Single edits to a nanobody against a bacterial thioesterase domain-containing protein

The binder covers a surface of this thioesterase domain-containing protein that is built mostly from β-strands and bordered by the N-terminal segment, a nearby loop and part of a helix. Charged side chains lie there among nonpolar ones. All structures and binding effects described here are model predictions, and experiments might tell a different story.

Target sequence: MTQPFCFRFRVRYNECDAQQVVFNARYGDYVDIAMTEFFRALGCDYNSILAQGLDNQVVKLTTEWQSSARFDDVLEVFVSAVHLGNTSFTLEADIRHADEARAIATSQAVYVMMTTEPFEKTPVPDWLREKLQAGAPGVVIDQSGRR

Starting nanobody sequence: QVQLVESGGGPVEAGGSLRLSCAASGRTSRVFTMAWFRQAPGKEREFLSVLRVFSGISSIADSVKGRFTMSRDPAKITVYLQMNGLKPEDTAVYYCAALYALTYKLEKSDEAYADWGQGTQVTVSS

Predicted complex (target, then binder):
């Protein structure tokens, strides 16, 4: 049994307010970073997508919070695909505290597939659909500094 | 490994409602999928519903669609099964199960689930 793709990191001081609680807007950065590493784990990092004359754009990001994260917490961002449309796909990021049974936030990001020249919508390629459906189970990208 | 405890079962008259709960404890930080199954006497275990724990995205079996709804507590690894319009054929032991994996299509096969509760009896009288 294999968990979904996981990006793990430690909350830094400058990500928090005076009460040591992570700013809500900062979660957009966490999601973006985790998604970047997710695509890399799929073997389709951003530069390799561009080399094929393709680009993906986030057109909607929705975040719901279940609890707060604090300075020096270690968080895990689990990424998986939840919807595959014709020209779009949706990724979900489930953010939880690494050491507690505690949900932090859930985000969904809607991507639209584009060609680069001309810049216009295009169907999600079959090879990308297959990678998104498979995900990267068991892959952990650990940037928390723990061993 | 999590421990799963179902509650909320019992006798109910036909047409009535029950709300089942399943509370997880132990290493719940690695649970991604939870499901409800039931088993009537002499029958195979039947899939009822499955849910992504953190987002609440769910799927429900056609046989109970419109009558049963699965939900979860967003703060804890606890799931619920709201059962309305109960019929005598709903009489069964209801089981909660947990899975440490997540797939694009939510897992409906009982063989995939790692941990199981002991079950709670639901008895629907005519």
């Amino acid at each position: 049994m294999t968990q979904p793709f996981c990006f793990r990191f430690r909350v830094r001081y400058n990500e928090c307010d005076a009460q040591q609680v992570v700013f809500n807007a900062r979660y957009g950065d966490y999601v973006d970073i985790a998604m970047t590493e997710f695509f890399r784990a799929l073997g389709c990092d951003y530069n390799s997508i561009l080399a094929q004359g393709l680009d993906n754009q986030v057109v909607k990001l929705t975040t719901e919070w279940q609890s707060s994260a604090r300075f020096d917490d270690v968080l895990e961002v689990f990424v998986s695909a939840v919807h595959l449309g014709n020209t779009s796909f949706t990724l979900e990021a489930d953010i939880r505290h690494a050491d507690e049974a505690r949900a932090i936030a859930t985000s969904q990001a809607v991507y639209v597939m584009m060609t680069t020249e001309p810049f216009e919508k295009t169907p999600v390629p079959d090879w990308l659909r297959e990678k998104l459906q498979a995900g990267a189970p068991g892959v952990v990208i650990d940037q928390s500094g723990r061993r | 490994q999590v421990q799963l405890v179902e509650s909320g079962g019992g006798p109910v008259e036909a047409g009535g409602s029950l709300r089942l709960s399943c509370a997880a404890s132990g290493r719940t930080s690695r649970v991604f999928t939870m499901a409800w199954f039931r088993q009537a006497p002499g029958k195979e275990r039947e899939f009822l519903s499955v849910l992504r724990v953190f987002s609440g995205i769910s799927s429900i079996a056609d046989s109970v669609k419109g009558r049963f709804t699965m939900s979860r507590d967003p703060a804890k690894i606890t799931v619920y099964l709201q059962m309305n319009g109960l019929k005598p054929e709903d009489t069964a032991v209801y089981y909660c199960a947990a899975l440490y994996a997540l797939t694009y299509k939510l897992e409906k096969s009982d063989e995939a689930y790692a941990d199981w509760g002991q079950g709670t009896q639901v008895t629907v009288s005519s």

Residues are numbered sequentially along each chain, with no antibody numbering scheme. At the start, the binder's CDR1 lies against target Arg96 and its surroundings, CDR2 crosses the strands near target Val82 and Glu92, and CDR3 reaches both the target's N-terminus and the stretch from Ala81 to Leu84. Each round makes one edit to the current lead, initially the starting design, and is judged against it.

1. The edit I57W, in CDR2, sends computed binding sharply down. Binder Ile57 rests against target Val82, a simple pairing of branched hydrocarbon side chains. With tryptophan, the model cannot place the binder with confidence, so there are no new contacts to compare. The indole may be too bulky for the space beside Val82. The starting design remains the current lead.

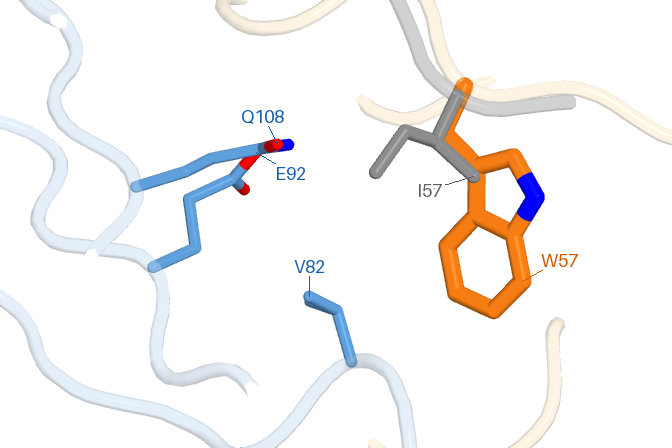
Close-up of I57W near target Val82, Glu92 and Gln108, with the old side chain in gray, the new one in orange and the target's residues in blue. In every panel, a dashed line is a polar contact in that particular model; the discussion ignores those that don't recur across predictions.

2. With F54M, also in CDR2, computed binding goes up. Binder Phe54 lies against target Asp94, Arg96 and Ala103, and its backbone forms a hydrogen bond to target Thr106. Methionine keeps that bond and the contacts with Asp94 and Ala103, while giving up Arg96 and reaching target Ala105. A flexible nonpolar chain may settle against these small alanines more easily than a rigid ring does. F54M is carried forward into the current lead.

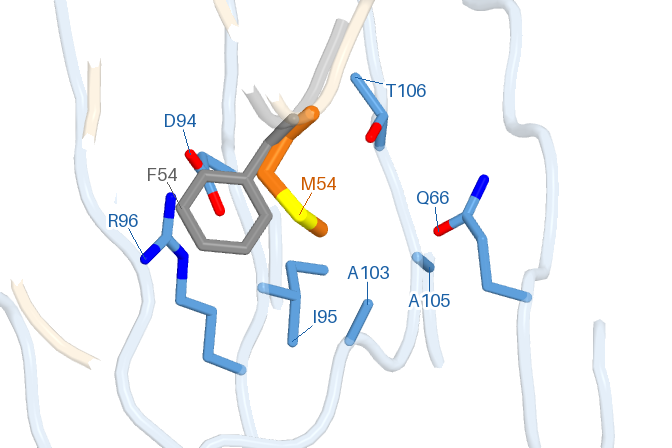
Close-up of F54M with target Asp94, Arg96, Ala103, Ala105 and Thr106.

3. Computed binding goes down steeply with the CDR2 edit R52Y. Binder Arg52 forms a salt bridge with target Glu92, hydrogen-bonds to target Ser80 and the backbone of Ala81, and leans on Val82. The tyrosine variant yields no dependable binding geometry. Tyrosine has neither the positive charge nor the spread of hydrogen-bond donors that arginine offers, which probably leaves this polar cluster without a partner. Arg52 stays.

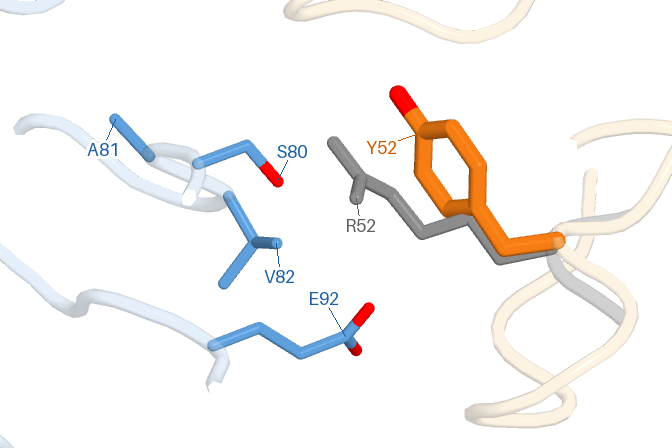
Close-up of R52Y, with the variant laid onto the earlier design's pose, showing target Ser80, Ala81, Val82 and Glu92.

4. The CDR3 edit Y104F leaves computed binding about level. The ring of binder Tyr104 sits against target Ala81, Val82, His83, Leu84 and Gln133, and the residue also hydrogen-bonds to the Leu84 backbone. Phenylalanine, which lacks only the hydroxyl, touches the same residues but loses the bond. This suggests that the ring supplies most of the benefit and the hydroxyl little. With nothing gained, the current lead keeps tyrosine.

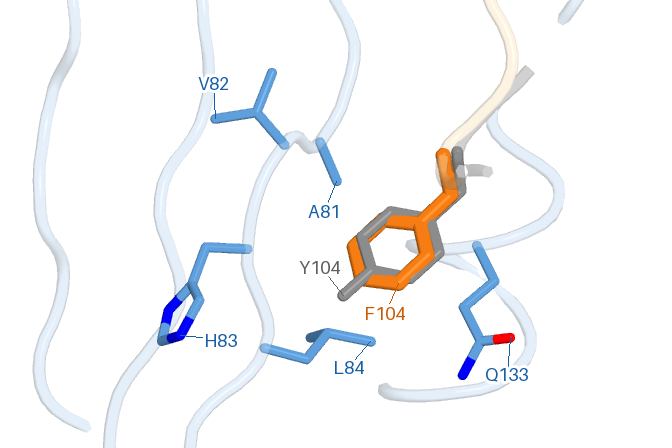
Close-up of Y104F with target Ala81, Val82, His83, Leu84 and Gln133.

5. At the same position, Y104L brings computed binding down. Leucine still reaches target Val82 and Leu84, but the contacts with Ala81, His83 and Gln133 disappear, along with the hydrogen bond. Since phenylalanine does without that bond at no clear cost, the smaller covered area is the likelier cause. Nonpolar character alone does not seem to replace a broad, flat ring, and the edit is dropped.

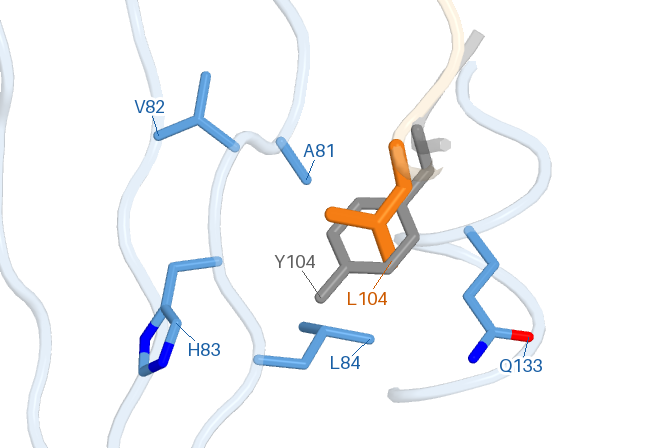
Close-up of Y104L beside target Ala81, Val82, His83, Leu84 and Gln133.

6. R30I, in CDR1, takes computed binding a long way down. Binder Arg30 makes a salt bridge with target Glu76 and a hydrogen bond to target Gln3, although it also sits near the like charge of target Arg8. Isoleucine gives up all of this and only grazes target Arg96, while binder Leu102 picks up a contact with target Ser80. The lost polar pairings apparently outweigh any relief from charge repulsion. The current lead retains Arg30.

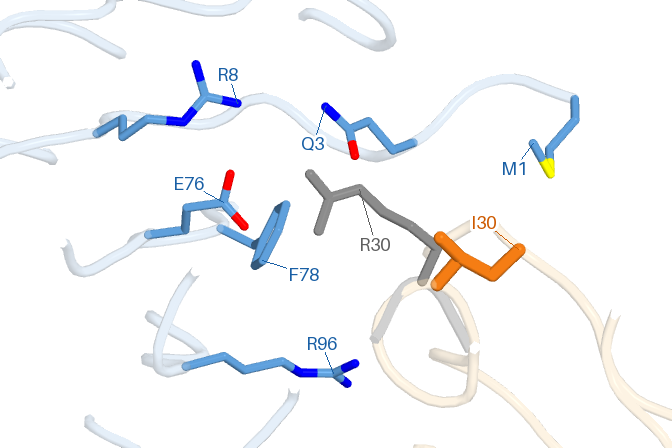
Close-up of R30I with target Gln3, Arg8, Glu76, Phe78 and Arg96.

7. Next door in CDR1, the edit is S29P, and computed binding goes down heavily. Binder Ser29 hydrogen-bonds through its backbone to target Arg96, whereas the proline variant cannot be positioned reliably on the target. Proline restricts backbone angles and has no amide hydrogen, so it may distort the loop that meets Arg96. The edit is not kept.

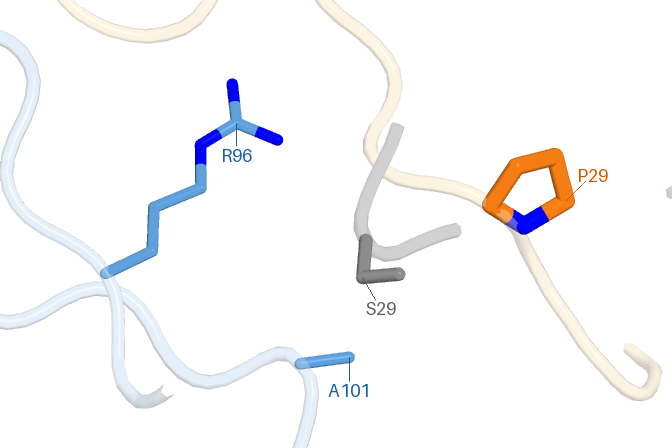
Close-up of S29P, with the variant laid onto the earlier design's pose, showing target Arg96 and Ala101.

8. Y104V, in CDR3, drives computed binding far down. Where binder Tyr104 spans target Ala81 to Leu84 and Gln133, valine leaves the model with no trustworthy arrangement of the complex. Short and β-branched, it probably cannot reach across this patch. The series fits a need for size and flatness: phenylalanine matches tyrosine, leucine falls short and valine fares worst. Tyr104 remains.

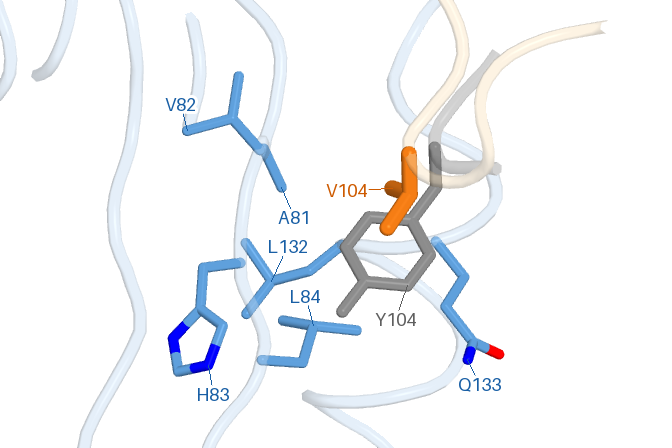
Close-up of Y104V with target Ala81, Val82, His83, Leu84, Leu132 and Gln133.

9. When CDR1 receives S29N, computed binding goes up. Binder Asn29 preserves the backbone hydrogen bond that serine makes to target Arg96 and adds one to the backbone of target Ala98. The amide side chain extends a little farther than serine's hydroxyl, and it plausibly has the right length to reach this target loop. The current lead now carries both F54M and S29N.

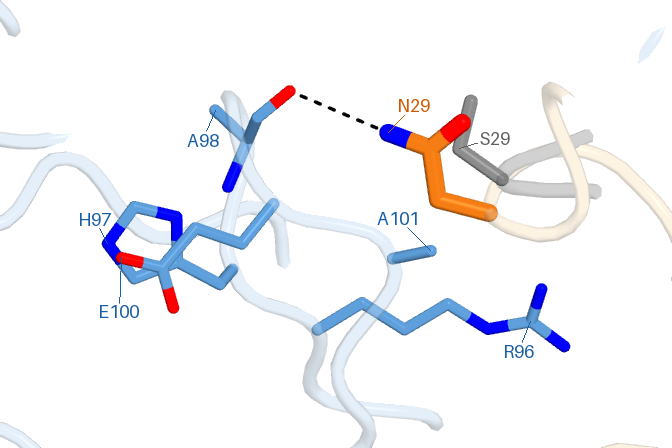
Close-up of S29N with target Arg96, His97, Ala98, Glu100 and Ala101.

10. Computed binding goes down with L102M in CDR3. Binder Leu102 touches target Pro4, and methionine extends this to Phe78, Ser80 and Asp94. Elsewhere, binder Thr28 gains a backbone hydrogen bond to target Arg96, binder Arg30 meets target Phe78, and binder Phe32 meets target Asp94. Binder Ala101, however, loses its contact with target Thr2. These contacts do not readily explain the decline, and they show that a busier interface need not be predicted to bind better. Leucine is retained.

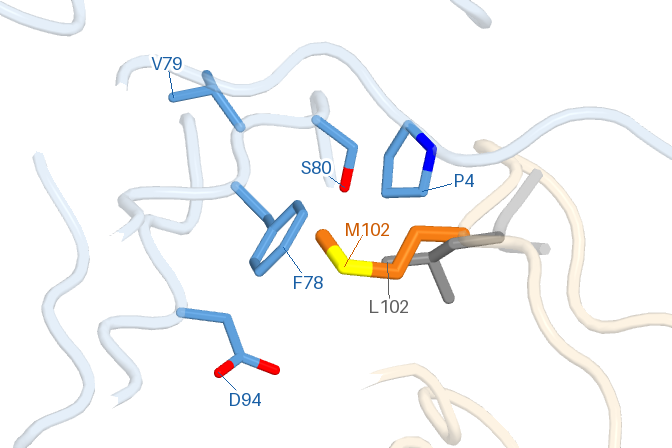
Close-up of L102M with target Pro4, Phe78, Ser80 and Asp94.

11. The CDR1 edit N29Y pulls computed binding down by a wide margin. Tyrosine keeps the backbone hydrogen bond to target Arg96 but trades asparagine's bond to the Ala98 backbone for a contact with target Ala101. The binder's own Ala101 also parts from target Thr2. Serine lacks the Ala98 bond too, so the size of the drop may also reflect a large ring nudging the binder out of position. Asn29 stays in the current lead.

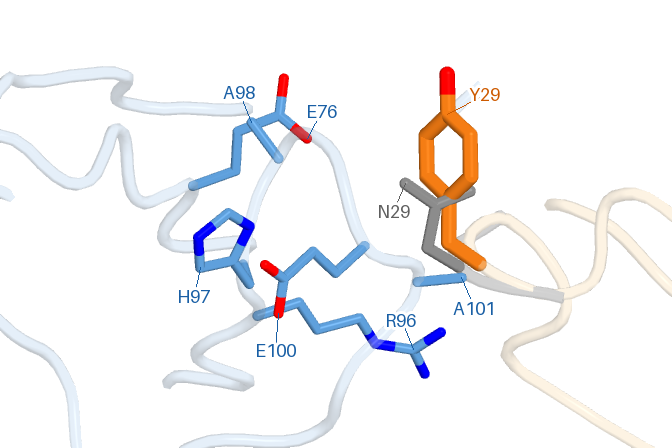
Close-up of N29Y with target Arg96, His97, Ala98, Glu100 and Ala101.

12. For A101N, in CDR3, computed binding goes down strongly. In the current lead, binder Ala101 nestles against target Met1 and Thr2. Asparagine replaces this snug contact with a hydrogen bond to the Thr2 backbone. The new bond may not repay the cost of drawing a larger, polar group out of water into a spot that suits a methyl. Alanine is kept.

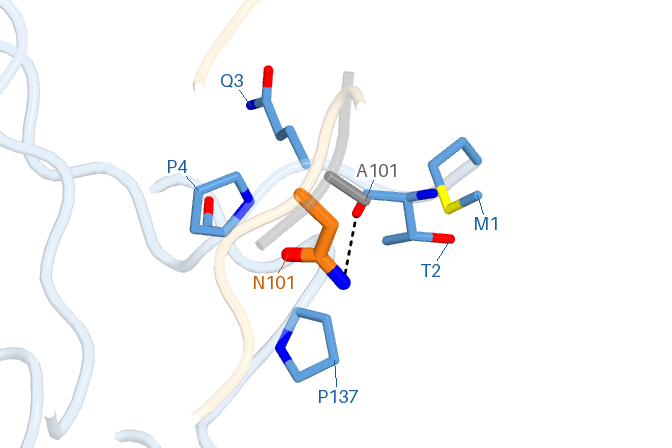
Close-up of A101N with target Met1, Thr2, Gln3 and Pro4.

13. T103M, also in CDR3, moves computed binding down. Binder Thr103 only brushes target Met1, and methionine finds no consistent partner on the target. Binder Ala101 again loses target Thr2. With so little direct contact at stake, the cost may be indirect, perhaps through a change in the shape of CDR3. The current lead is unchanged.

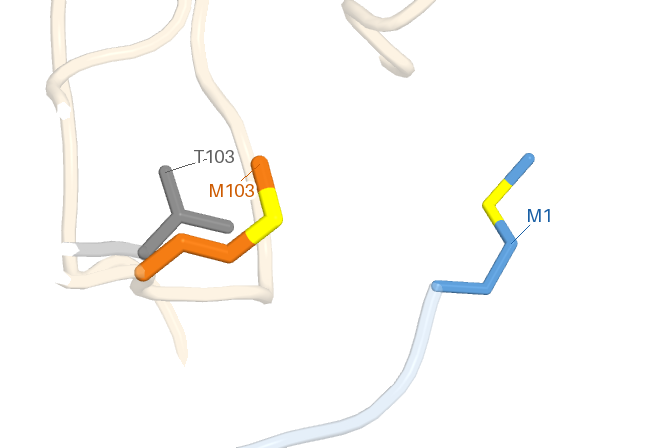
Close-up of T103M beside target Met1.

14. With N29D in CDR1, computed binding goes down a great deal. Aspartate maintains the backbone hydrogen bond to target Arg96 and touches target Ala101, but asparagine's bond to the Ala98 backbone is gone. The two side chains are almost the same size, which points to chemistry: a carboxylate cannot donate a hydrogen bond to a backbone carbonyl, and its charge may be unwelcome near target Glu100. The edit is set aside.

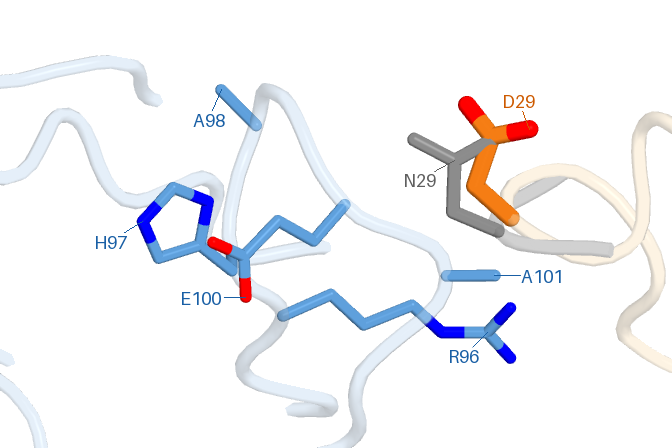
Close-up of N29D with target Arg96, His97, Ala98, Glu100 and Ala101.

15. F32D, in CDR1, results in computed binding going down sharply. Binder Phe32 sits among target Gln3, Pro4, Phe78 and Arg96, and the aspartate variant has no credible modelled position. A small, charged side chain probably leaves this largely nonpolar niche unfilled, and the nearby Arg96 does not appear to compensate. Phe32 is retained.

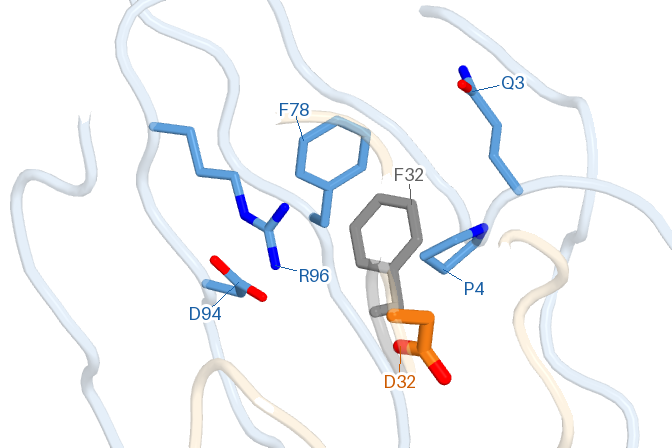
Close-up of F32D, with the variant laid onto the earlier design's pose, showing target Gln3, Pro4, Phe78, Asp94 and Arg96.

The best design overall is the lead from round 9, which combines F54M and S29N. Its computed binding is far above that of the starting design, and its interface is predicted with confidence. In this final model, binder Met54 lies against target Asp94 and Ala103, while the Ala105 and Thr106 contacts of round 2 are not seen.

Final nanobody sequence: QVQLVESGGGPVEAGGSLRLSCAASGRTNRVFTMAWFRQAPGKEREFLSVLRVMSGISSIADSVKGRFTMSRDPAKITVYLQMNGLKPEDTAVYYCAALYALTYKLEKSDEAYADWGQGTQVTVSS

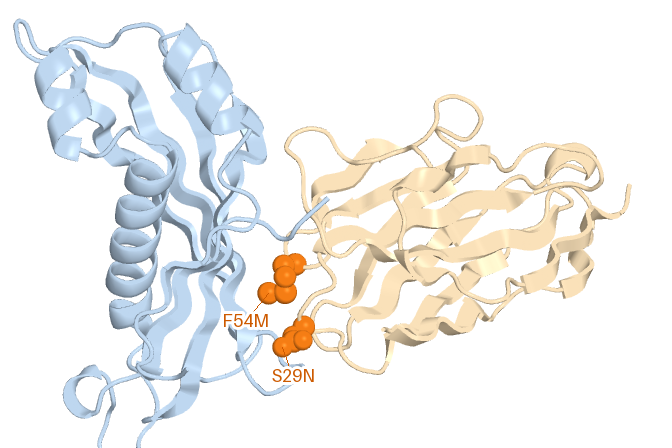
The whole final complex, with the target in pale blue, the binder in pale orange and the side chains that differ from the start as orange spheres.

Against this target, the predictions favor arginine at binder positions 30 and 52, where it pairs with target Glu76 and Glu92, respectively, and hydrogen-bonds to neighboring groups. They favor aromatic rings at binder position 32, beside target Pro4 and Phe78, and at position 104, where tyrosine or phenylalanine covers target Ala81 to Leu84. Binder position 29 does best with a compact, neutral amide that reaches the target's Ala98 backbone, and position 54 prefers flexible methionine to phenylalanine. Modest nonpolar side chains suit the binder elsewhere: Ile57 against target Val82, and Ala101 and Leu102 against the target's N-terminal segment.

The predictions argue against uncharged replacements for either arginine, smaller side chains in place of either ring, and proline, tyrosine or aspartate at binder position 29. They also disfavor tryptophan at binder position 57, asparagine at 101 and methionine at 102 or 103, even where the edit brings a new hydrogen bond or wider contact.